# Mutating an antibody against a DUF4286 protein

The target was a DUF4286 family protein from Planctomycetota, possibly a single domain of it.

Target sequence: MNAPALYEVEATFADHTVAERWVRWMLDEHITEVCRCGATMGRLIRIDGEKVRYVAQYEFASPGQLENYLQHHAPRLRAEGASRFPLELVSYSRRTGIILRPGG

Starting antibody Fv, with heavy and light chains each numbered sequentially: VH: QVQLQESGPGLVKPSETLSLTCTVSGGSIKKKPWSWIRQPPGKGLEWIGYIVDEEVIVYNPSLKSRVTISVDTAKNQFSLNLNSVTAADTAVYYCARGSYFSSGSYGFSNAIDVWGQGTPVTVSS VL: DIVMTQSPLSLPVTPGEPASMSCRSSQSLRASDGDNFLDWYLQKPGQSPQLLIYLASNRFSGVSDRFSGSGSGTNFTLKISRVEAEDVGVYYCMQNRRPPLTFGPGTKVDIK

A model of the two together, with the target as the first chain:
Amino acid sequence: MNAPALYEVEATFADHTVAERWVRWMLDEHITEVCRCGATMGRLIRIDGEKVRYVAQYEFASPGQLENYLQHHAPRLRAEGASRFPLELVSYSRRTGIILRPGG
Amino acid sequence: QVQLQESGPGLVKPSETLSLTCTVSGGSIKKKPWSWIRQPPGKGLEWIGYIVDEEVIVYNPSLKSRVTISVDTAKNQFSLNLNSVTAADTAVYYCARGSYFSSGSYGFSNAIDVWGQGTPVTVSS
Amino acid sequence: DIVMTQSPLSLPVTPGEPASMSCRSSQSLRASDGDNFLDWYLQKPGQSPQLLIYLASNRFSGVSDRFSGSGSGTNFTLKISRVEAEDVGVYYCMQNRRPPLTFGPGTKVDIK
């Protein structure tokens, strides 16, 4: 069975104005570019709570496709993000997984 | 004021490794983009790569197989290693800092606003 | 890689007169929001480069208002409204739209 792979990027901000600009950049440009580089879908989720946090979720057709993205594309795309949004103003955490069964 | 100073040997033999260190004073090295750029004699500027903490490391593809850039936060330094040098690697080597400038759109542009004085490196027998 | 070209490569100038130079990129430097990711640097004789212009048209802090940048997409211009002797040096454009960051070959400005 080919199990889809999940890649999540959580972004945390202190300044909601910076976050709003980051959200526009993500929706207008960056998520599309990640999909051009191998993701089969991407979406951005605002996380409830006091902290200003978002999760970009990406699905890849397989763990192998995700590994190829991480090796060959992610460094450039992370650099483009860090060029536009200083790491002083946004912190990232990342995780990967395998999608075992779609929920209903 | 932030100041950058390159240090390392000025003469390196062919096939050996060029190692340079940039010492940052007057500011923290954390979370800013730090570049290495070189200029061969009488020629233009070539970007080697940059590093932001240990999270973002990007190299010029023309040098990627031979180059390593690293950061030492405790010493407030970042470094360049270039393996297997030839005469073509003779140049003045600059370390440089990027800073973020607000735009009227998404957020920021990263432009290189602080440069070290440069250190000449000759690759010769 | 985005290839940067500049013209002229050598620009003799007379103090007090205007000067203009061009930079061209092999791919658009314009982002989807309209920003143009092109910077200009000056390297005076014997010195390290210094930032003049960022995002095509914004002067860096402390840069004389005699310098102005313009252009969009693949074509950019740096102008000096009134050349002074201290403006001698090599002017580089650089794109920071996509890694690798690439410089043009430079325009060398000298006094006639």
């Amino acid at each position: 069975m080919n199990a889809p792979a999940l890649y999540e990027v959580e972004a945390t901000f202190a300044d909601h104005t910076v976050a709003e600009r980051w959200v526009r950049w993500m929706l207008d440009e960056h998520i599309t570019e990640v999909c051009r580089c191998g993701a089969t879908m991407g979406r951005l989720i605002r996380i409830d709570g006091e902290k200003v946090r978002y999760v970009a979720q990406y699905e890849f057709a397989s763990p192998g496709q995700l590994e190829n993205y991480l090796q060959h594309h992610a460094p450039r795309l992370r650099a483009e993000g860090a060029s536009r949004f200083p790491l002083e103003l946004v912190s990232y955490s990342r995780r990967t997984g395998i999608i075992l069964r779609p929920g209903g | 004021q932030v100041q950058l100073q390159e240090s390392g040997p000025g003469l390196v033999k062919p096939s050996e490794t060029l190692s340079l260190t940039c010492t940052v004073s007057g500011g923290s090295i954390k979370k800013k983009p730090w570049s290495w750029i070189r200029q061969p004699p009488g020629k233009g500027l070539e970007w080697i790569g940059y590093i932001v903490d240990e999270e973002v490391i990007v190299y010029n593809p023309s040098l990627k197989s031979r180059v390593t850039i690293s950061v030492d936060t405790a010493k407030n330094q970042f470094s360049l290693n270039l393996n297997s040098v030839t005469a073509a690697d003779t140049a003045v080597y600059y370390c440089a800092r990027g800073s973020y400038f607000s735009s009227g759109s998404y957020g920021f542009s990263n432009a290189i606003d602080v440069w070290g004085q440069g250190t000449p490196v000759t690759v010769s027998s | 890689d985005i290839v940067m070209t500049q013209s002229p490569l050598s620009l003799p100038v007379t103090p007090g007169e205007p000067a203009s130079m061009s930079c061209r990129s092999s791919q658009s430097l314009r982002a989807s929001d309209g920003d143009n990711f092109l910077d200009w640097y000056l390297q005076k004789p014997g010195q390290s480069p210094q930032l003049l212009i960022y995002l095509a048209s914004n002067r860096f802090s402390g840069v004389s208002d005699r310098f102005s940048g313009s252009g969009s997409g693949t074509n950019f211009t740096l102008k000096i409204s009134r050349v002074e002797a201290e403006d001698v040096g090599v002017y580089y454009c650089m794109q920071n739209r996509r890694p690798p960051l690439t410089f043009g070959p430079g325009t060398k400005v000298d006094i006639k």

All the structures and binding effects here were computed, and would need experiments to confirm them.

## 1. Heavy Y106E

We begin in CDR-H3, where heavy Tyr106 lay against the target's Arg24, Trp25 and Asp28, hydrogen-bonding to the last. Put simply, Y106E made the antibody stick less tightly in the prediction.

The glutamate only grazed target Arg21, and salt bridges to Glu88 and Arg94 disappeared elsewhere. An acid probably suited this helix poorly, with Asp28 and Glu29 nearby.

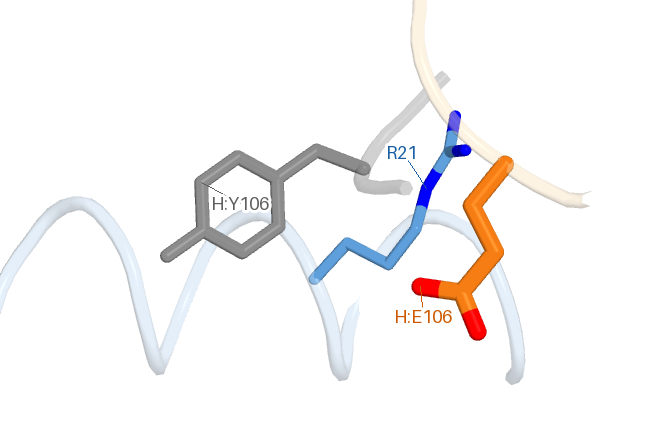
Heavy Y106E near target Arg21, with the old binder overlaid on the new pose, the old side chain gray, the new orange and the target blue. Here and below, any dashes link polar atoms that lie close in one sampled model; the discussion ignores those that don't recur across predictions.

## 2. Light F60L

Light Phe60, in CDR-L2, had no lasting contact with the target. Introducing F60L improved the predicted affinity, and this mutant became the incumbent, the design to beat.

The leucine made no lasting contact either, so the interface offered no explanation.

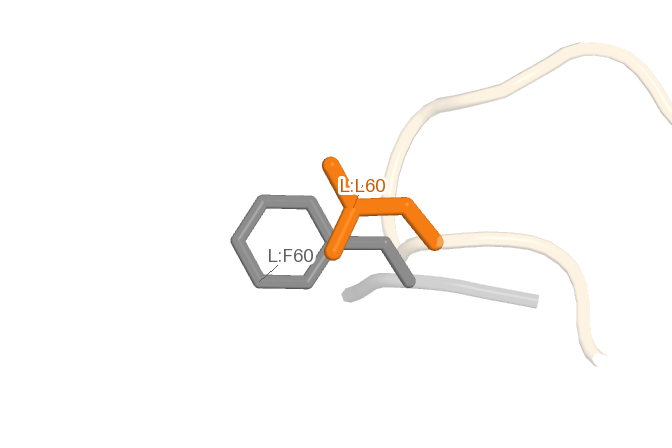
Light F60L, with no target residue near enough to draw.

## 3. Heavy K31R

In CDR-H1, heavy Lys31 rested against the target's loop residues Leu87 and Glu88. When K31R was checked, predicted affinity came back about level, and the incumbent stayed.

Arginine kept the contact with Glu88 but lost Leu87. Either long, positive side chain seemed acceptable beside this acidic residue.

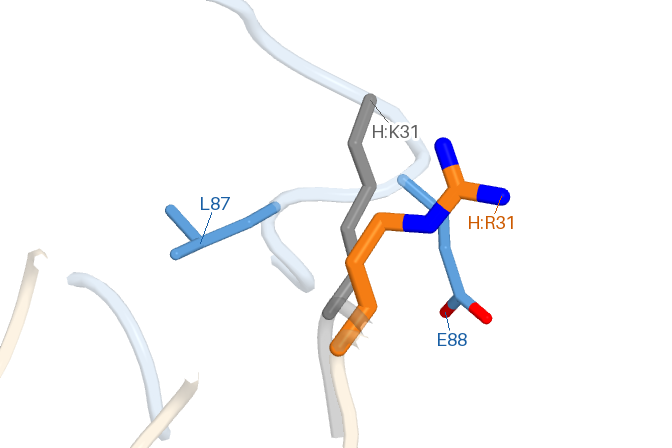
Heavy K31R beside target Leu87 and Glu88.

## 4. Heavy Y50H/S103G

Heavy Tyr50, in CDR-H2, touched target Ala79 and hydrogen-bonded to its backbone, while heavy Ser103, in CDR-H3, hydrogen-bonded to target Arg84. For Y50H/S103G, predicted binding went down.

Histidine only brushed Ala79, and glycine made no lasting contact. The lost hydrogen bonds or a more flexible loop may have mattered, but we cannot separate the two mutations.

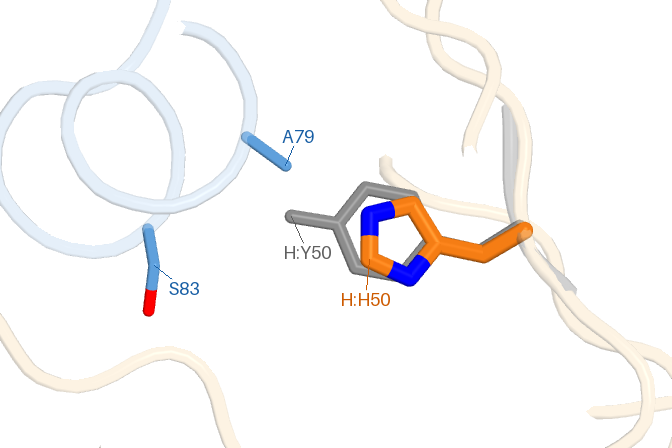
Heavy Y50H with target Ala79 and Ser83.

## 5. Light P99F

Now to CDR-L3, where light Pro99 sat against Arg76 and Glu80 on a target helix. In short, P99F was predicted to tighten the grip, and it joined F60L in the incumbent.

Phenylalanine kept both neighbors and also reached target Ala79 and Ser83. Covering more of the helix apparently outweighed losses elsewhere, including heavy Tyr50's hydrogen bond and light Asp33's salt bridge to target Arg84.

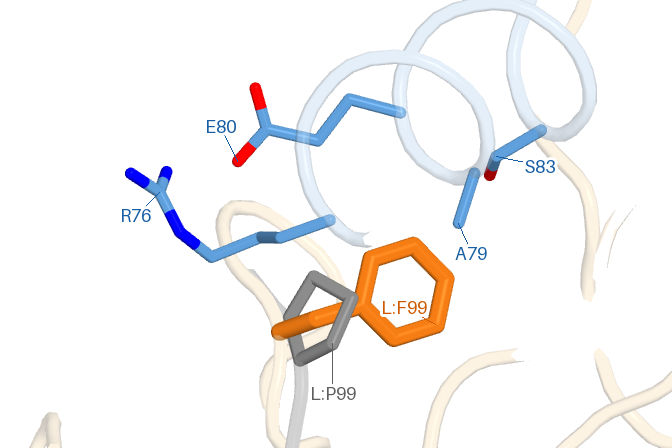
Light P99F with target Arg76, Ala79, Glu80 and Ser83.

## 6. Heavy S105R

Heavy Ser105, in CDR-H3, just skimmed the target's Arg21 and Arg24. With S105R introduced, the computed affinity was roughly conserved, and the mutation was left behind.

A backbone hydrogen bond formed with Arg21, while light Phe99 lost touch with target Arg76. The added charge found no salt bridge, as one might expect beside two arginines.

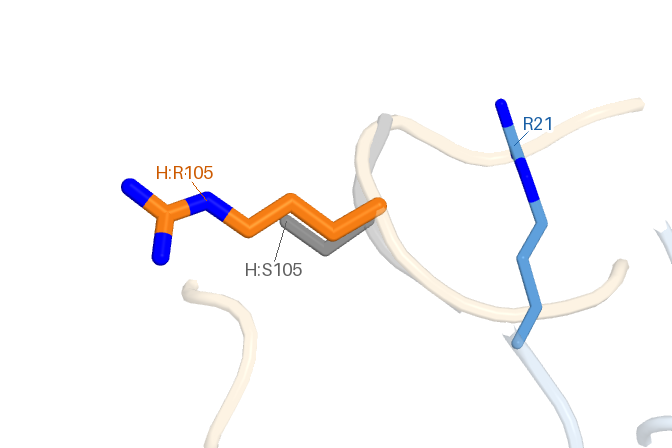
Heavy S105R near target Arg21.

## 7. Heavy Y50L/E55S

In the incumbent's CDR-H2, heavy Tyr50 leaned on target Ala79, and heavy Glu55 on target Leu87. The check on Y50L/E55S showed predicted affinity rising, so both mutations were carried forward.

Curiously, Leu50 had no lasting target contact, and Ser55 scarcely reached Leu87. Removing a charge beside a hydrophobic residue might have helped, but the contacts did not explain the gain, and neither mutation was tested alone.

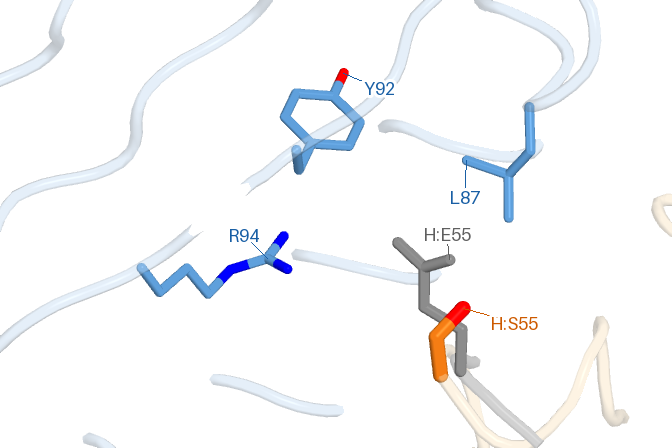
Heavy E55S with target Leu87, Tyr92 and Arg94.

## 8. Heavy S109T

Back in CDR-H3, heavy Ser109 made only glancing contact with target Ser83. For S109T, predicted binding moved in neither direction, and the incumbent stood.

Threonine touched Ser83 just as lightly, so its extra methyl group seemingly found nothing useful to do.

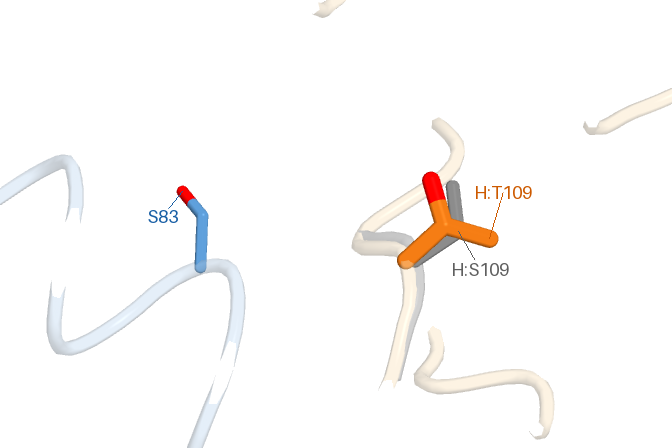
Heavy S109T near target Ser83.

## 9. Light D33E/F99K

Light Asp33, in CDR-L1, was again forming a salt bridge with target Arg84, and light Phe99 covered target Arg76, Ala79 and Glu80. Simply put, D33E/F99K was predicted to hold on about as before, and it was not adopted.

Light Glu33 kept the bridge but approached the like charge of target Glu29. Lys99 touched Ala79, hydrogen-bonded to Ser83, and made both a salt bridge and a backbone hydrogen bond with Glu80. Meanwhile, light Arg98 lost its own bridge to Glu80, so the mutant may simply have traded one interaction for another.

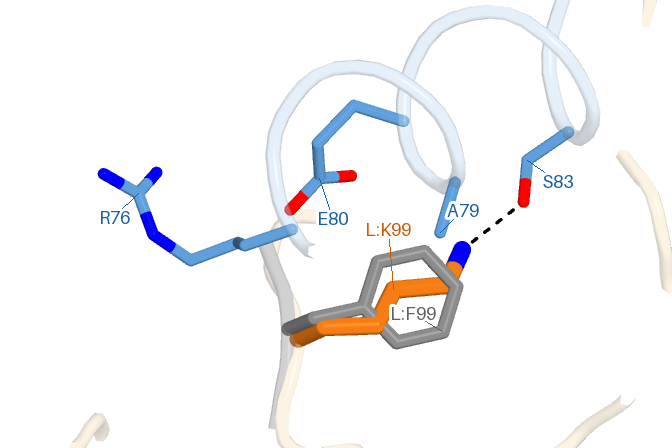
Light F99K with target Arg76, Ala79, Glu80 and Ser83.

## 10. Heavy Y100W with light R98H

Heavy Tyr100, in CDR-H3, hydrogen-bonded to the backbone of target Ala82 and nestled against Ser83 and Pro86. Light Arg98, in CDR-L3, bridged to the target's Glu33 and Glu80. Introduced together, Y100W/R98H compromised the predicted affinity.

Tryptophan retained only Pro86, and histidine offered just a hydrogen bond to Glu80. Losing either the tyrosine's hydroxyl or the arginine's reach and charge could have been responsible.

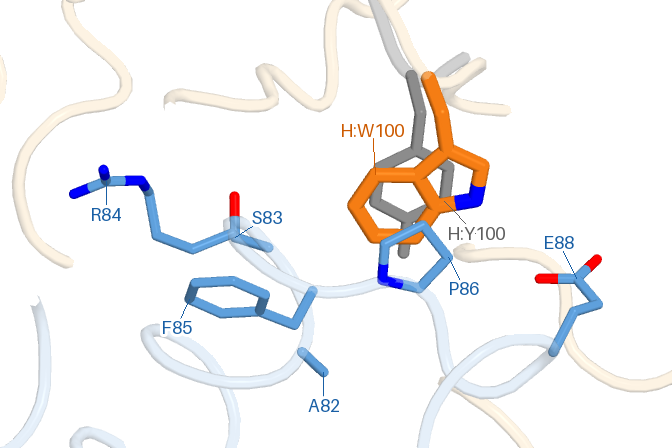
Heavy Y100W with target Ala82, Ser83, Arg84, Phe85, Pro86 and Glu88.

## 11. Heavy Y100M/F108I

This mutant changed heavy Tyr100, with its hold on target Ala82, Ser83 and Pro86, along with heavy Phe108. That CDR-H3 ring contacted target Arg84, Pro86 and Leu89, and its backbone hydrogen-bonded to Arg84's. When Y100M/F108I was checked, predicted affinity fell sharply.

Methionine kept only Pro86. Isoleucine preserved the backbone bond but missed Leu89, and light Asp33's salt bridge vanished. Hydrophobic character alone was apparently too little to replace both rings where the target's helix turns into a loop.

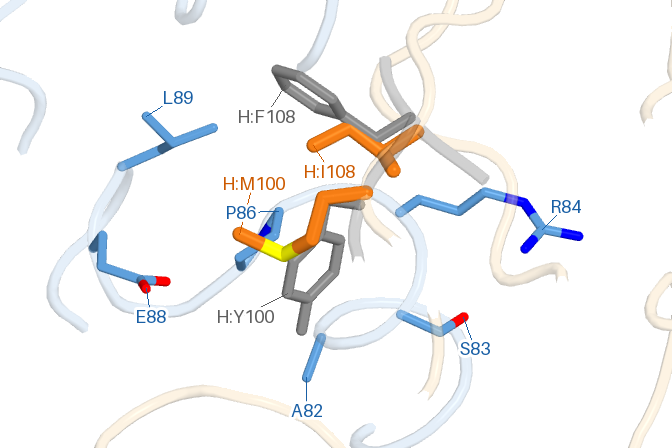
Heavy Y100M/F108I with target Ala82, Ser83, Arg84, Pro86, Glu88 and Leu89.

## 12. Heavy Y100G with light R97S

Here heavy Tyr100, against target Ala82, Ser83 and Pro86, changed together with light Arg97. That CDR-L3 arginine bridged to target Glu29, though it lay near the positive Arg84. For Y100G/R97S, predicted binding dropped steeply.

Glycine hardly met Pro86, and serine only grazed target Glu80. Light Arg98 also lost its bridge to Glu80 and approached target Arg76. The combined loss of packing and charge pairing probably overwhelmed a new hydrogen bond from heavy Asn110 to Ser83.

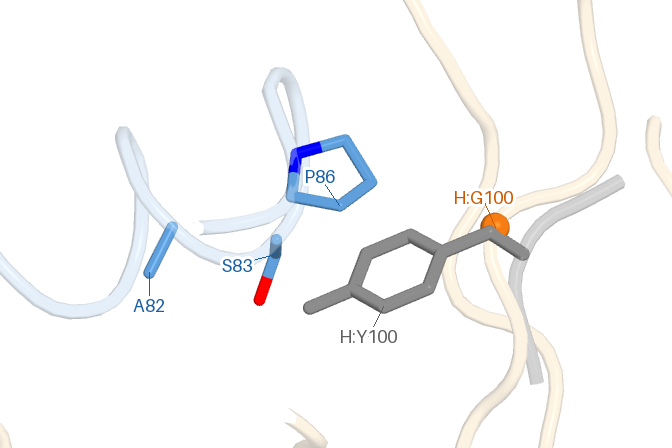
Heavy Y100G with target Ala82, Ser83 and Pro86.

## 13. Heavy Y100E/Y106F

Two heavy tyrosines changed next: Tyr100, bonded to target Ala82, and Tyr106, bonded to target Asp28 beside Arg24 and Trp25. In plain terms, Y100E/Y106F loosened the predicted grip.

Glu100 gave up the tyrosine's contacts and sat near the like charge of target Glu88. Phe106 touched Arg24, Trp25 and Glu29 but had no hydroxyl for Asp28. Light Asp33's bridge went too. I would suspect position 100, though this pair could not prove it.

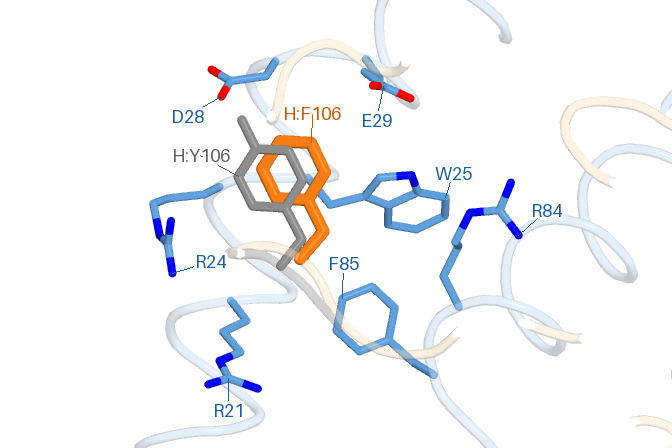
Heavy Y106F with target Arg21, Arg24, Trp25, Asp28, Glu29, Arg84 and Phe85.

## 14. Light D33Y/F37M

Both of these CDR-L1 residues engaged target Arg84, light Asp33 through a salt bridge and light Phe37 through its ring. Introducing D33Y/F37M reduced the computed affinity.

Tyr33 settled against target Trp25 instead, while Met37 still touched Arg84 and light Arg97 gained a backbone hydrogen bond to it. Arg84 had lost both a countercharge and an aromatic neighbor, and either could have mattered.

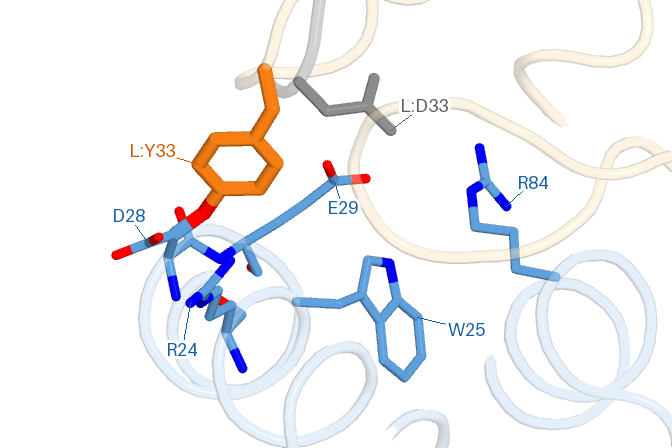
Light D33Y with target Arg24, Trp25, Asp28, Glu29 and Arg84.

## 15. Heavy Y106N

Heavy Tyr106 still lay along target Arg24 and Trp25, hydrogen-bonding to Asp28. On checking Y106N, predicted affinity was essentially flat, and the incumbent remained.

Asparagine stayed against Arg24 and Trp25 and hydrogen-bonded to Arg24. This suggested that neither the ring nor the Asp28 bond was essential, and that glutamate's earlier trouble came from its charge or fit.

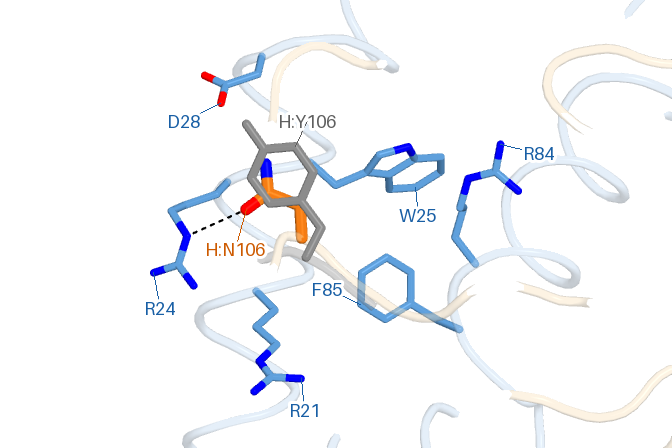
Heavy Y106N with target Arg21, Arg24, Trp25, Asp28, Arg84 and Phe85.

## What the predictions favored

The best design carried light F60L/P99F and heavy Y50L/E55S. It was predicted to bind far better than the starting antibody, with a confidently modelled interface.

Final sequence: VH: QVQLQESGPGLVKPSETLSLTCTVSGGSIKKKPWSWIRQPPGKGLEWIGLIVDESVIVYNPSLKSRVTISVDTAKNQFSLNLNSVTAADTAVYYCARGSYFSSGSYGFSNAIDVWGQGTPVTVSS VL: DIVMTQSPLSLPVTPGEPASMSCRSSQSLRASDGDNFLDWYLQKPGQSPQLLIYLASNRLSGVSDRFSGSGSGTNFTLKISRVEAEDVGVYYCMQNRRFPLTFGPGTKVDIK

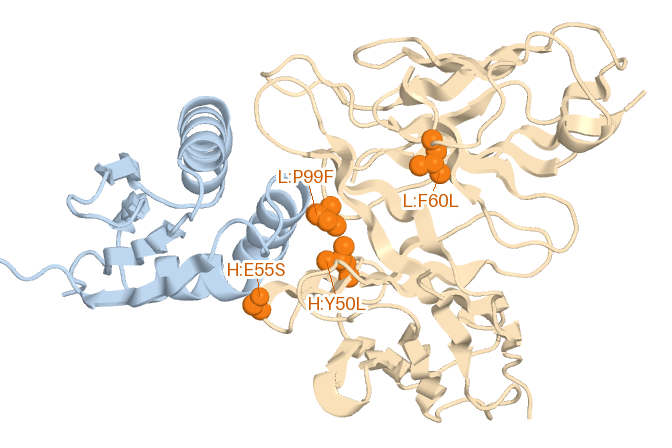
The final complex, with the target pale blue, the antibody pale orange and the mutated side chains as orange spheres.

So what did this target want? The predictions favored tyrosine at heavy 100 and phenylalanine at heavy 108, covering the target from Ala82 to Leu89. They favored an acid at light 33 and a ring at light 37 around target Arg84, and arginines at light 97 and 98 facing target Glu29, Glu33 and Glu80. All of that evidence came from paired mutations.

Single mutations supported phenylalanine over proline at light 99, a neutral hydrogen-bonding residue at heavy 106, and either lysine or arginine at heavy 31. The gains from light Leu60 and the heavy Leu50/Ser55 pair remained unexplained.

The predictions argued against placing acids beside the target's own acidic residues, stripping away the partners of Arg84, and replacing heavy Tyr100, since every mutant that lacked it fared worse.